Designing a minibinder against a STAS/SEC14 domain protein

How can a pair of helices cover an oily surface while accommodating the charges around it? That is the problem at this site on a STAS/SEC14 domain-containing protein from Xanthocytophaga, where aliphatic and aromatic side chains lie among aspartates and a lysine. Burying nonpolar surface pays, but taking water from a charge is costly unless a partner replaces it.

The target, possibly a single domain of the protein: MKTSKATSYGNMKLKFDTDNIVVYYDKVNQWLFVSCANQLTFIEARKGFGECLEFIEQNHCSRLIIDSYAIKYSPLLPEINRWLVNEWLPTANEQGLRYIAQLTPPEQEWRLFNANNSLVIPPTVQIELFTSLVNAVKWLYIQE

The starting binder, of 63 residues: MRRRERRDRRRDERRDEFEEMAKFRAALLKAAAKFFKYLKSNGDGDDADEMEEKLQELERRAR

Modelled complex:
Amino acid sequence: MKTSKATSYGNMKLKFDTDNIVVYYDKVNQWLFVSCANQLTFIEARKGFGECLEFIEQNHCSRLIIDSYAIKYSPLLPEINRWLVNEWLPTANEQGLRYIAQLTPPEQEWRLFNANNSLVIPPTVQIELFTSLVNAVKWLYIQE
Amino acid sequence: MRRRERRDRRRDERRDEFEEMAKFRAALLKAAAKFFKYLKSNGDGDDADEMEEKLQELERRAR
């Protein structure tokens, strides 16, 4: 019998999805998993990361995995990056977020959580870059 | 109309592909977490490196 939906999601609960972003919460490990793909829109990012804030607050979630491996560059990405760093991240940090594992393709230089002269990451949040989901999980698991 | 139907079908196919990839990567994440939890509780056994490499291979094949 082929019912992949039930067996694939046993411990992780789908909380939000659109065409280009999905949000899962893993209650056992108490972390969020966000996957982004294609040309992520600003509206999709605001909604998906907005849902993440609710789960961070409700569950005291300190760890987030962002899988942007399938995302395609668009002119909207710098705007999303600016919003994430300036507005979303300080709020998430206040709610208890401490560790972000960010997944990108090996050749990709852009990132959703990228700092520059005018975009400063709060020092109480550790953001680490990975090209492998397994390695990201390894790192995140030891952060407790 | 035909152009719009073709675009709608292509968009649905991309969404389905994204959904399937995200489900697989969530399952892989889950498997990796169980593995590292086991190692933390029991320490590295003789099989630890081989099991970790198997997880890495599964991730690479999902490409």

None of these binders has been made or assayed; structures and outcomes alike are predictions. The binder's first helix lies across the target's strands and reaches the target helix running from L133 to Y141, which the second binder helix also touches. Each trial edits the best design so far, called the incumbent.

Trial 1. With K30T/L55E, the binder is predicted to bind the target far less avidly. In the incumbent, K30 forms a salt bridge with target D26, and L55, on the second helix, rests against target V134. The variant has no reliable placement, so its contacts are unknown. A carboxylate beside valine is a plausible cost, as is the loss of an ion pair, but the two cannot be separated. Neither edit is kept.

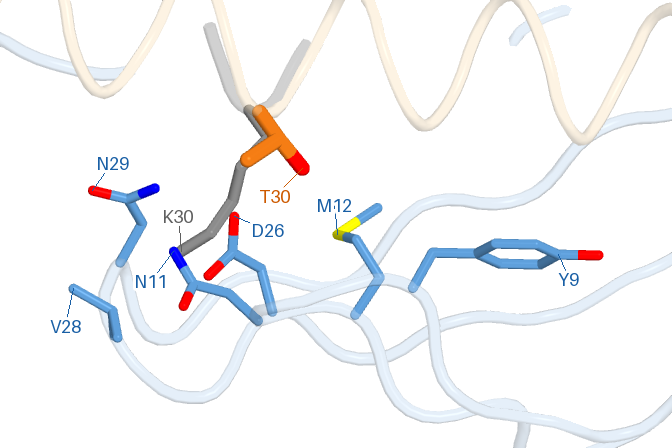
K30T near target N11, M12 and D26, with the old side chain gray, the new one orange and target residues blue. Each close-up shows one of several predicted models, with close polar atoms joined by dashes; some don't hold up in repeat predictions, and the text doesn't count them.

Trial 2. A22L/A32N leaves the design a much weaker binder in the prediction. Binder A22 only grazes target V22, Y24, F33 and S35, while binder A32 sits against target V137. No dependable complex emerges after the edits. Leucine may need more room than the strands allow, and asparagine would bring a polar amide to a nonpolar contact. Both alanines stay.

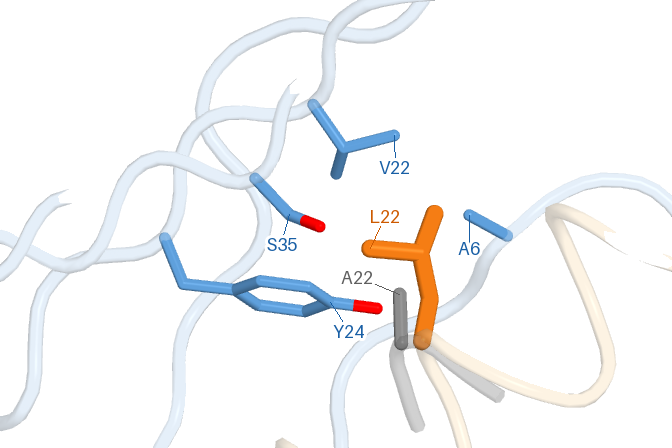
A22L with target V22, Y24 and S35.

Trial 3. The L28K/A32R form is expected to grip the target far less tightly. Binder L28 and A32, a helical turn apart, together cover target L133, V134 and V137. The variant cannot be positioned with confidence. The likely difficulty is that both edits put long, charged side chains against hydrocarbon, which offers nothing in exchange for their water. The incumbent stands.

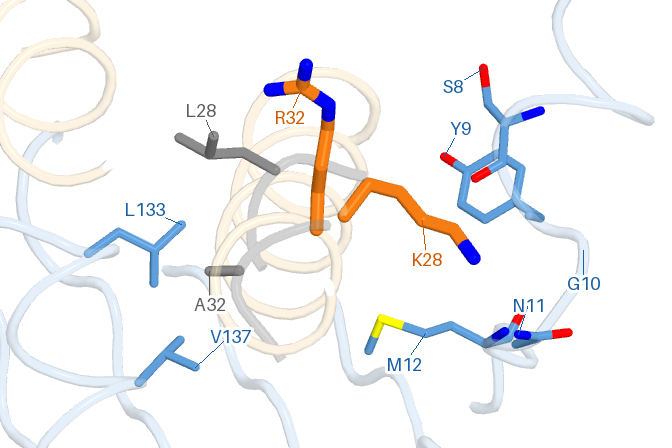
A32R and L28K, laid onto the earlier design's pose, with target Y9, M12, L133 and V137.

Trial 4. The binder bearing A27L/L28Y is computed to stick far worse than the incumbent. Binder A27 has no lasting partner, whereas L28 lies on target L133 and V134. How the variant would sit is unresolved. A broad phenol ring may fit poorly where leucine fits, although the added bulk at binder position 27 could also contribute. Both edits are dropped.

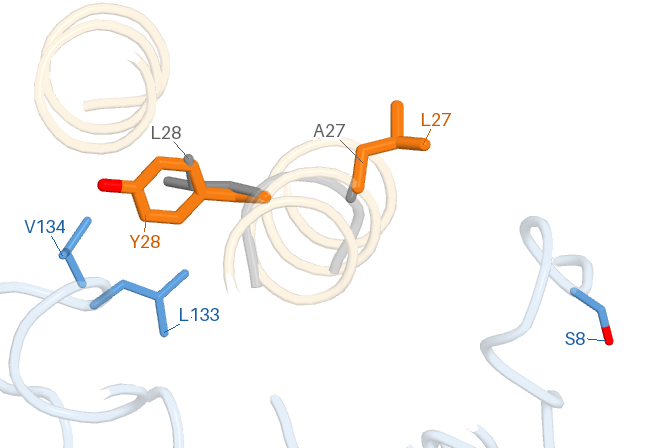
L28Y and A27L with target S8, L133 and V134.

Trial 5. Carrying R11K/A33V, the binder underperforms the incumbent in predicted binding. Binder R11 pairs with target D19, but lysine there holds no steady contact. Binder V33 keeps alanine's contact with target W31 and adds target N29. Elsewhere, binder F18 loses target C36 and binder A26 loses target F33, suggesting a small shift of the helix. An added contact can come with losses several turns away. Neither edit is kept.

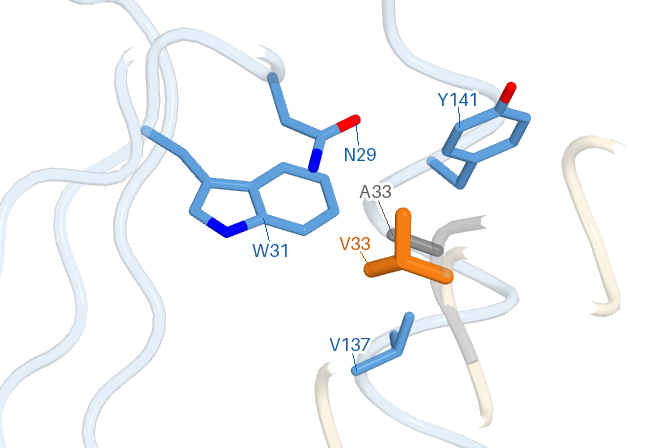
A33V with target N29, W31, V137 and Y141.

Trial 6. Next to the incumbent, the F18M/F36Q variant is predicted to bind far worse. Binder F18 spreads over target residues D19 to V22 and S35 to A37, while binder F36 meets target V134, V137, K138 and Y141. With both rings replaced by flexible chains, no credible bound arrangement appears. Lost packing is a reasonable explanation, though it cannot be assigned to either position alone. The incumbent stays.

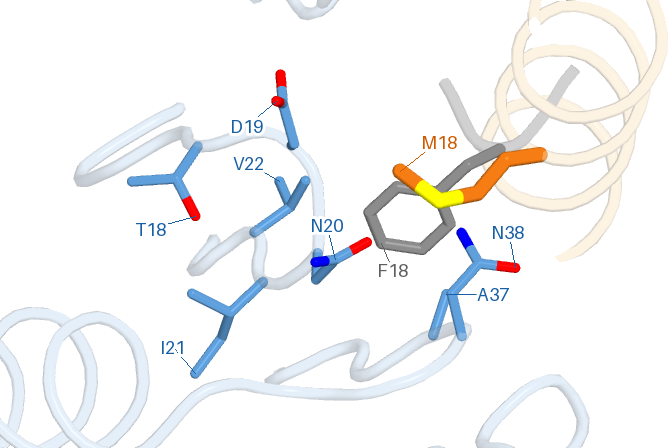
F18M with target D19, N20, I21, V22 and A37.

Trial 7. With K23Y/A32M, the binder is expected to bind far less avidly, and the edits are discarded. In the incumbent, K23 leans on target Y9 and A32 on target V137; the variant's contacts are uncertain. Polar, charged and now nonpolar replacements for binder A32 have all accompanied large losses. All are bigger than alanine, which suggests limited room, although each comes with a second edit.

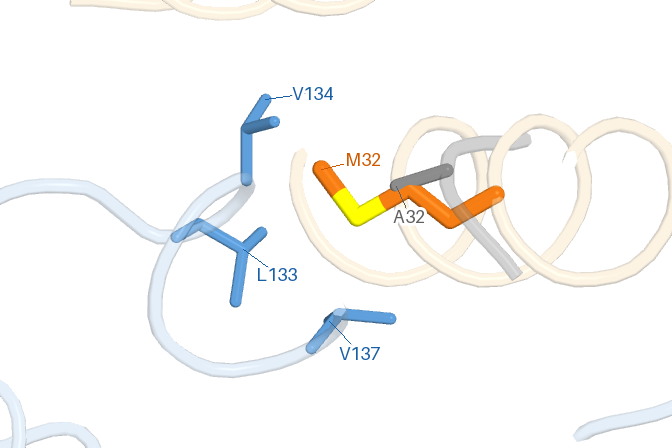
A32M with target L133, V134 and V137.

Trial 8. K30E/Q56S leaves the design about an equally good binder, as modelled. Binder position 30 gives up its salt bridge with target D26, and the glutamate instead lies along target G10, N11 and M12, hydrogen bonding to the N11 backbone. Binder L29 also gains target M12. However, binder S56 lacks glutamine's hydrogen bonds to target S132 and N135 and scarcely reaches V134. Binder R11 loses target D19, and binder E19 approaches the like-charged target D17. Gains and losses may cancel, and the starting design remains the incumbent.

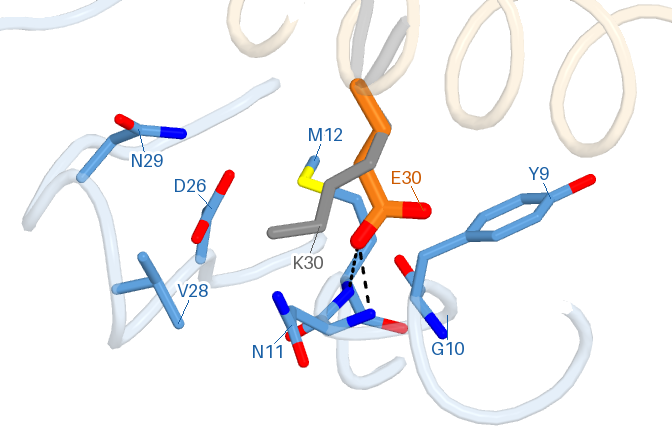
K30E with target G10, N11, M12 and D26.

Trial 9. The R15M/F36V form is predicted to grip the target far less tightly. Binder M15 still touches target D19 but cannot form arginine's salt bridge. Binder V36 retains target V137, K138 and Y141, yielding V134 to binder A32 and F35. Binder F18, K23 and R25 lose their contacts with target C36, Y9 and L133, respectively. The missing ion pair, the smaller side chain or both may unsettle the helix. Neither edit is kept.

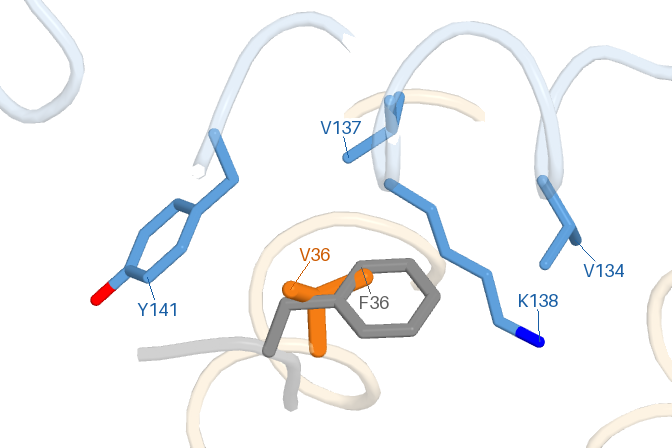
F36V with target V134, V137, K138 and Y141.

Trial 10. The binder bearing F36H/E52A sticks far worse than the incumbent in the prediction. Both positions engage target K138, binder F36 by packing against it and its helical neighbours, and binder E52 by pairing with its charge. The variant finds no trustworthy position. Making the ring more polar while removing the carboxylate plausibly weakens the hold on this target helix. The incumbent stands.

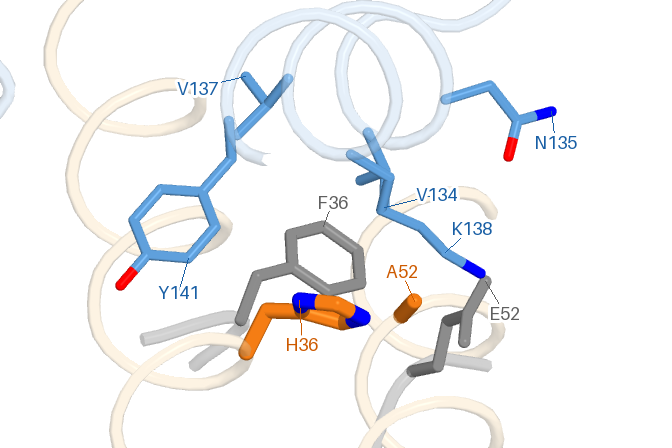
F36H and E52A with target V134, V137, K138 and Y141.

Trial 11. Carrying E20R/K23E/R25H, the binder falls far short of the incumbent in computed binding. Binder E20 has no regular partner, K23 touches target Y9, and R25 both pairs with target D67 and lies against target L133. The new contacts cannot be read reliably. Histidine, short and mostly neutral, is unlikely to preserve the salt bridge, but either charge reversal may also matter. All three edits are dropped.

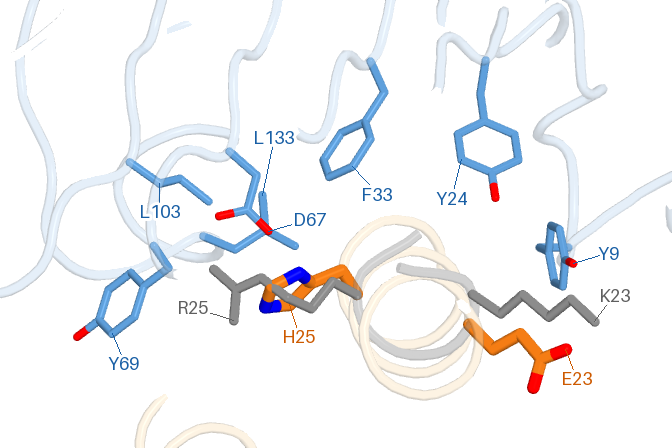
R25H and K23E with target Y9, Y24, D67 and L133.

Trial 12. Next to the incumbent, the E19K/K30E variant is predicted to bind better. Binder E19 merely brushes target Y9, whereas K19 forms a salt bridge with target D17, touches target V22 and hydrogen bonds to the backbone of target T18. Binder E30 again trades target D26 for the G10 to M12 loop and the N11 backbone. Binder L29 gains target M12, while binder K23 leaves target Y9. Trial 8 shares K30E, so the difference plausibly comes from giving target D17 an opposite charge, from retaining binder Q56, or both. E19K/K30E becomes the incumbent.

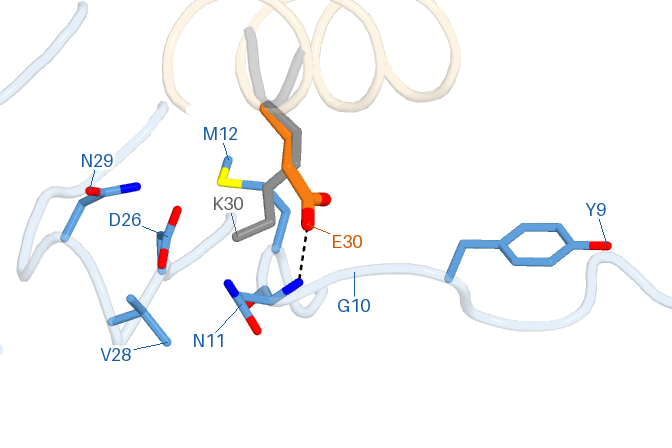
K30E beside target Y9, G10, N11, M12 and D26.

Trial 13. With L29I/K37D, the binder is expected to bind much as before. Binder I29 meets the same residues as leucine: target M12, W31, F33, I65, L133 and V137. Binder D37 keeps lysine's contact with target Y141 and adds a hydrogen bond to it. Meanwhile, binder E30 loses its packing against target M12, and binder F36 loses target V134. The hydrophobic pocket appears to accept either isomer. The incumbent is unchanged.

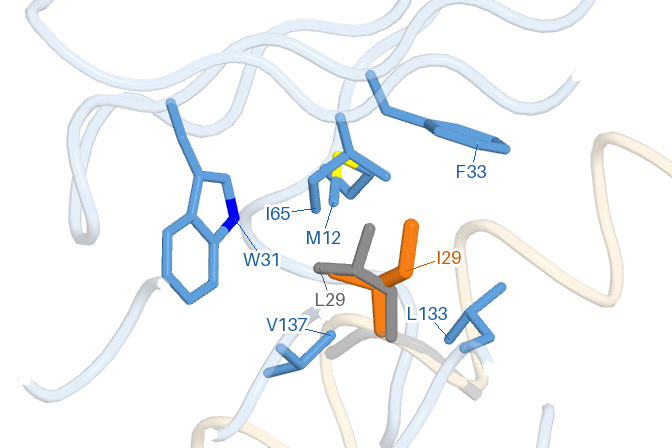
L29I among target M12, W31, F33, I65, L133 and V137.

Trial 14. M21R/L29I/F36T leaves the design a stronger binder in the prediction. Binder M21 has no stable contact, but R21 forms a salt bridge with target D67. Binder I29 fills the same pocket as leucine, and T36 keeps target K138 and Y141 while releasing V134 and V137. Binder E30 gains a hydrogen bond to the backbone of target M12, though it now lies near the like-charged target D26. Binder K19, K37 and E52 lose some packing. Since L29I accompanies no gain in trial 13, the new ion pair is an attractive explanation, but no variant isolates it. Binder position 36 evidently can do without a ring in this setting. All three edits pass into the new incumbent.

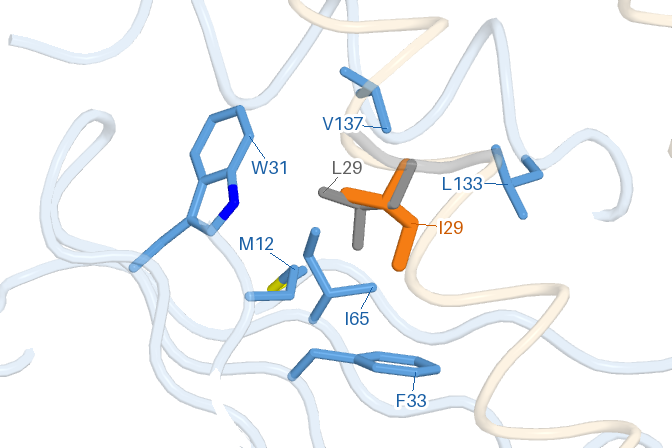
L29I surrounded by target M12, W31, F33, I65, L133 and V137.

Trial 15. The K23E/R25Y form is computed to grip the target far less tightly. Binder K23 only skims target Y24, while E23 rests on target Y9. Binder Y25 lies against target F33, D67 and L133 but forfeits arginine's salt bridge. Binder I29 loses target M12, although binder E59 gains hydrogen bonds to target S132 and V134. Removing two positive charges and adding a negative one may suit this acidic site poorly. Neither edit is kept.

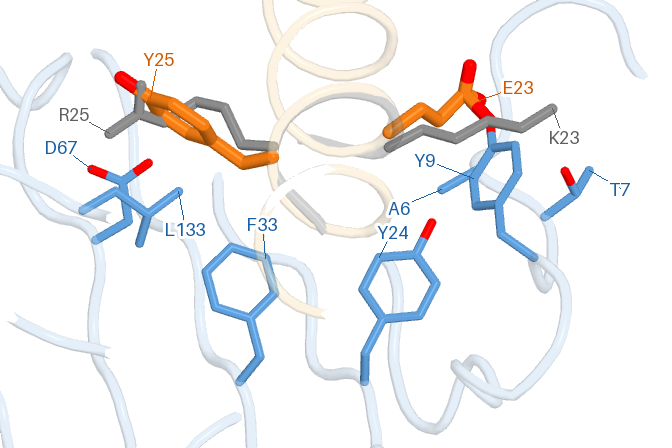
R25Y and K23E with target Y9, F33, D67 and L133.

Trial 16. The binder bearing R14E/K23E/R25Y is predicted to stick about as well as the incumbent. Binder R14 hardly reaches target N38, whereas E14 forms a salt bridge with target K72. Binder E23 just grazes target Y24, and Y25 covers target F33, D67, L103 and L133. Only R14E separates this variant from that of trial 15, so it accounts for the recovery, probably through the new ion pair. Where charges sit seems to matter more than their sum. The incumbent stays.

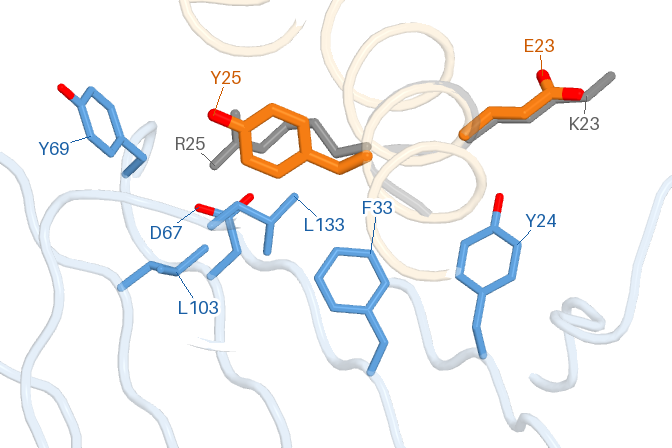
R25Y and K23E with target Y24, F33, D67, L103 and L133.

Trial 17. Carrying R14E/R25Y/A26L, the binder roughly matches the incumbent in modelled binding. Binder E14 and Y25 repeat their contacts from trial 16. Binder L26 keeps alanine's partners, target M12, Y24 and F33, and adds target Y9. Against this, binder E30 loses its hydrogen bond to target M12, and binder T36 loses target K138. There appears to be room for leucine, but the extra packing brings no net advantage, and the edits are not kept.

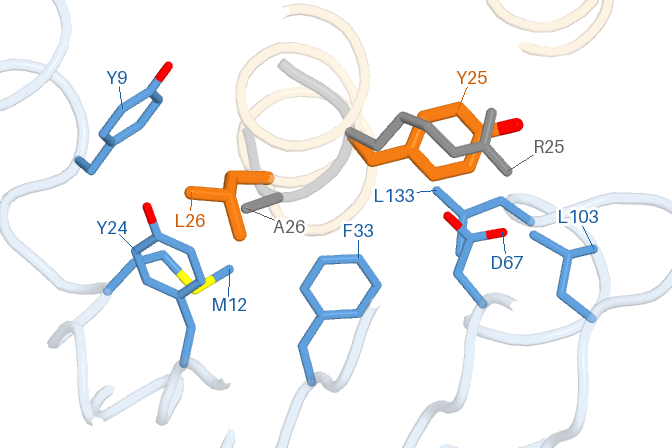
R25Y and A26L with target Y9, M12, Y24, F33 and D67.

Trial 18. Next to the incumbent, the R3H/D12E variant is expected to bind about equally well. Both positions lie early in the binder's first helix, and neither holds a persistent contact with the target before or after editing. Side chains that remain in water usually have little influence on an interface, which fits this result. The incumbent is retained.

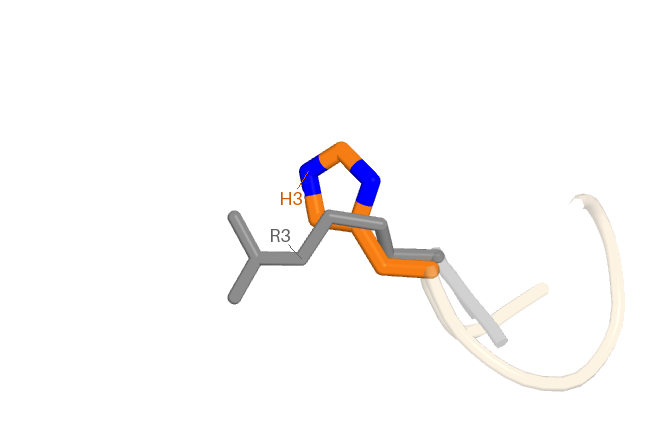
R3H, with no target residue close enough to be drawn.

Trial 19. With R25Y/E50A, the binder is predicted to bind much as before. Binder position 50, on the second helix, has no steady partner in either form. Binder Y25 again exchanges the salt bridge with target D67 for broader packing that includes target F33 and L103. This looks like an even trade, and it points to K23E, alone or combined with R25Y, as the liability in trial 15, although the contacts do not clearly show why. Neither edit is kept.

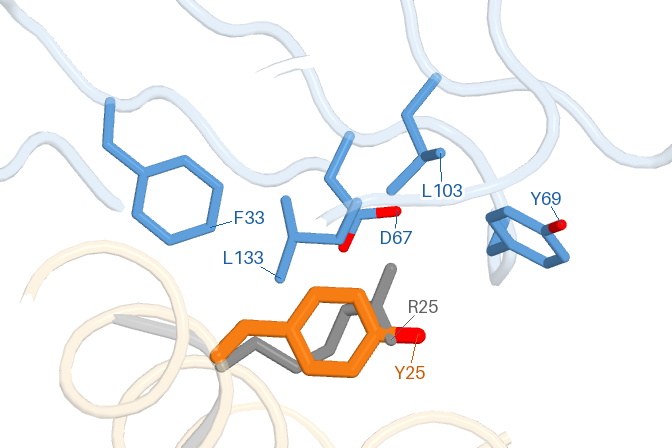
R25Y with target F33, D67, Y69, L103 and L133.

The best design overall is that of trial 14. It carries E19K/M21R/L29I/K30E/F36T and is predicted to bind far better than the starting design.

Its sequence: MRRRERRDRRRDERRDEFKERAKFRAALIEAAAKFTKYLKSNGDGDDADEMEEKLQELERRAR

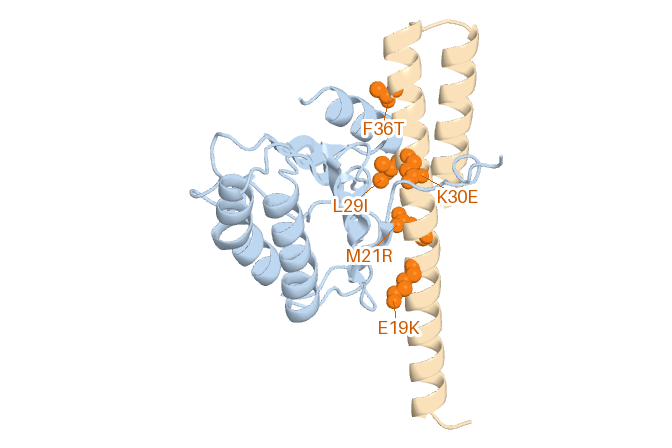
The whole final complex, with the target pale blue, the binder pale orange and the side chains that differ from the start as orange spheres.

For this target, the predictions favor a helix with a closely fitted nonpolar face. Binder F18 lies over target V22 and its neighbours, leucine or isoleucine at binder position 29 fills the pocket around target W31, F33 and I65, and binder L28 and a small A32 meet target L133 and V137. Binder position 26 accepts alanine or leucine. Binder position 36 depends on context: threonine appears in the best design, while valine, glutamine and histidine appear in much poorer ones, always alongside other edits.

Around that face, the predictions favor positive side chains that reach particular aspartates: binder R15 for target D19, binder K19 for target D17, and binder R21 and R25 for target D67. Tyrosine can replace R25 in a binder that has R21. Binder E30 suits the backbone of target N11 and M12, while on the second helix E52 pairs with target K138 and Q56 and E59 cover target S132 to V134.

The changes to avoid, inferred from combined edits, are charge or extra bulk at binder positions 28 and 32, a large residue at 22, a charge at 55, an uncompensated glutamate at 23, and loss of the ring at 18 or of the salt bridges at 15 and 52.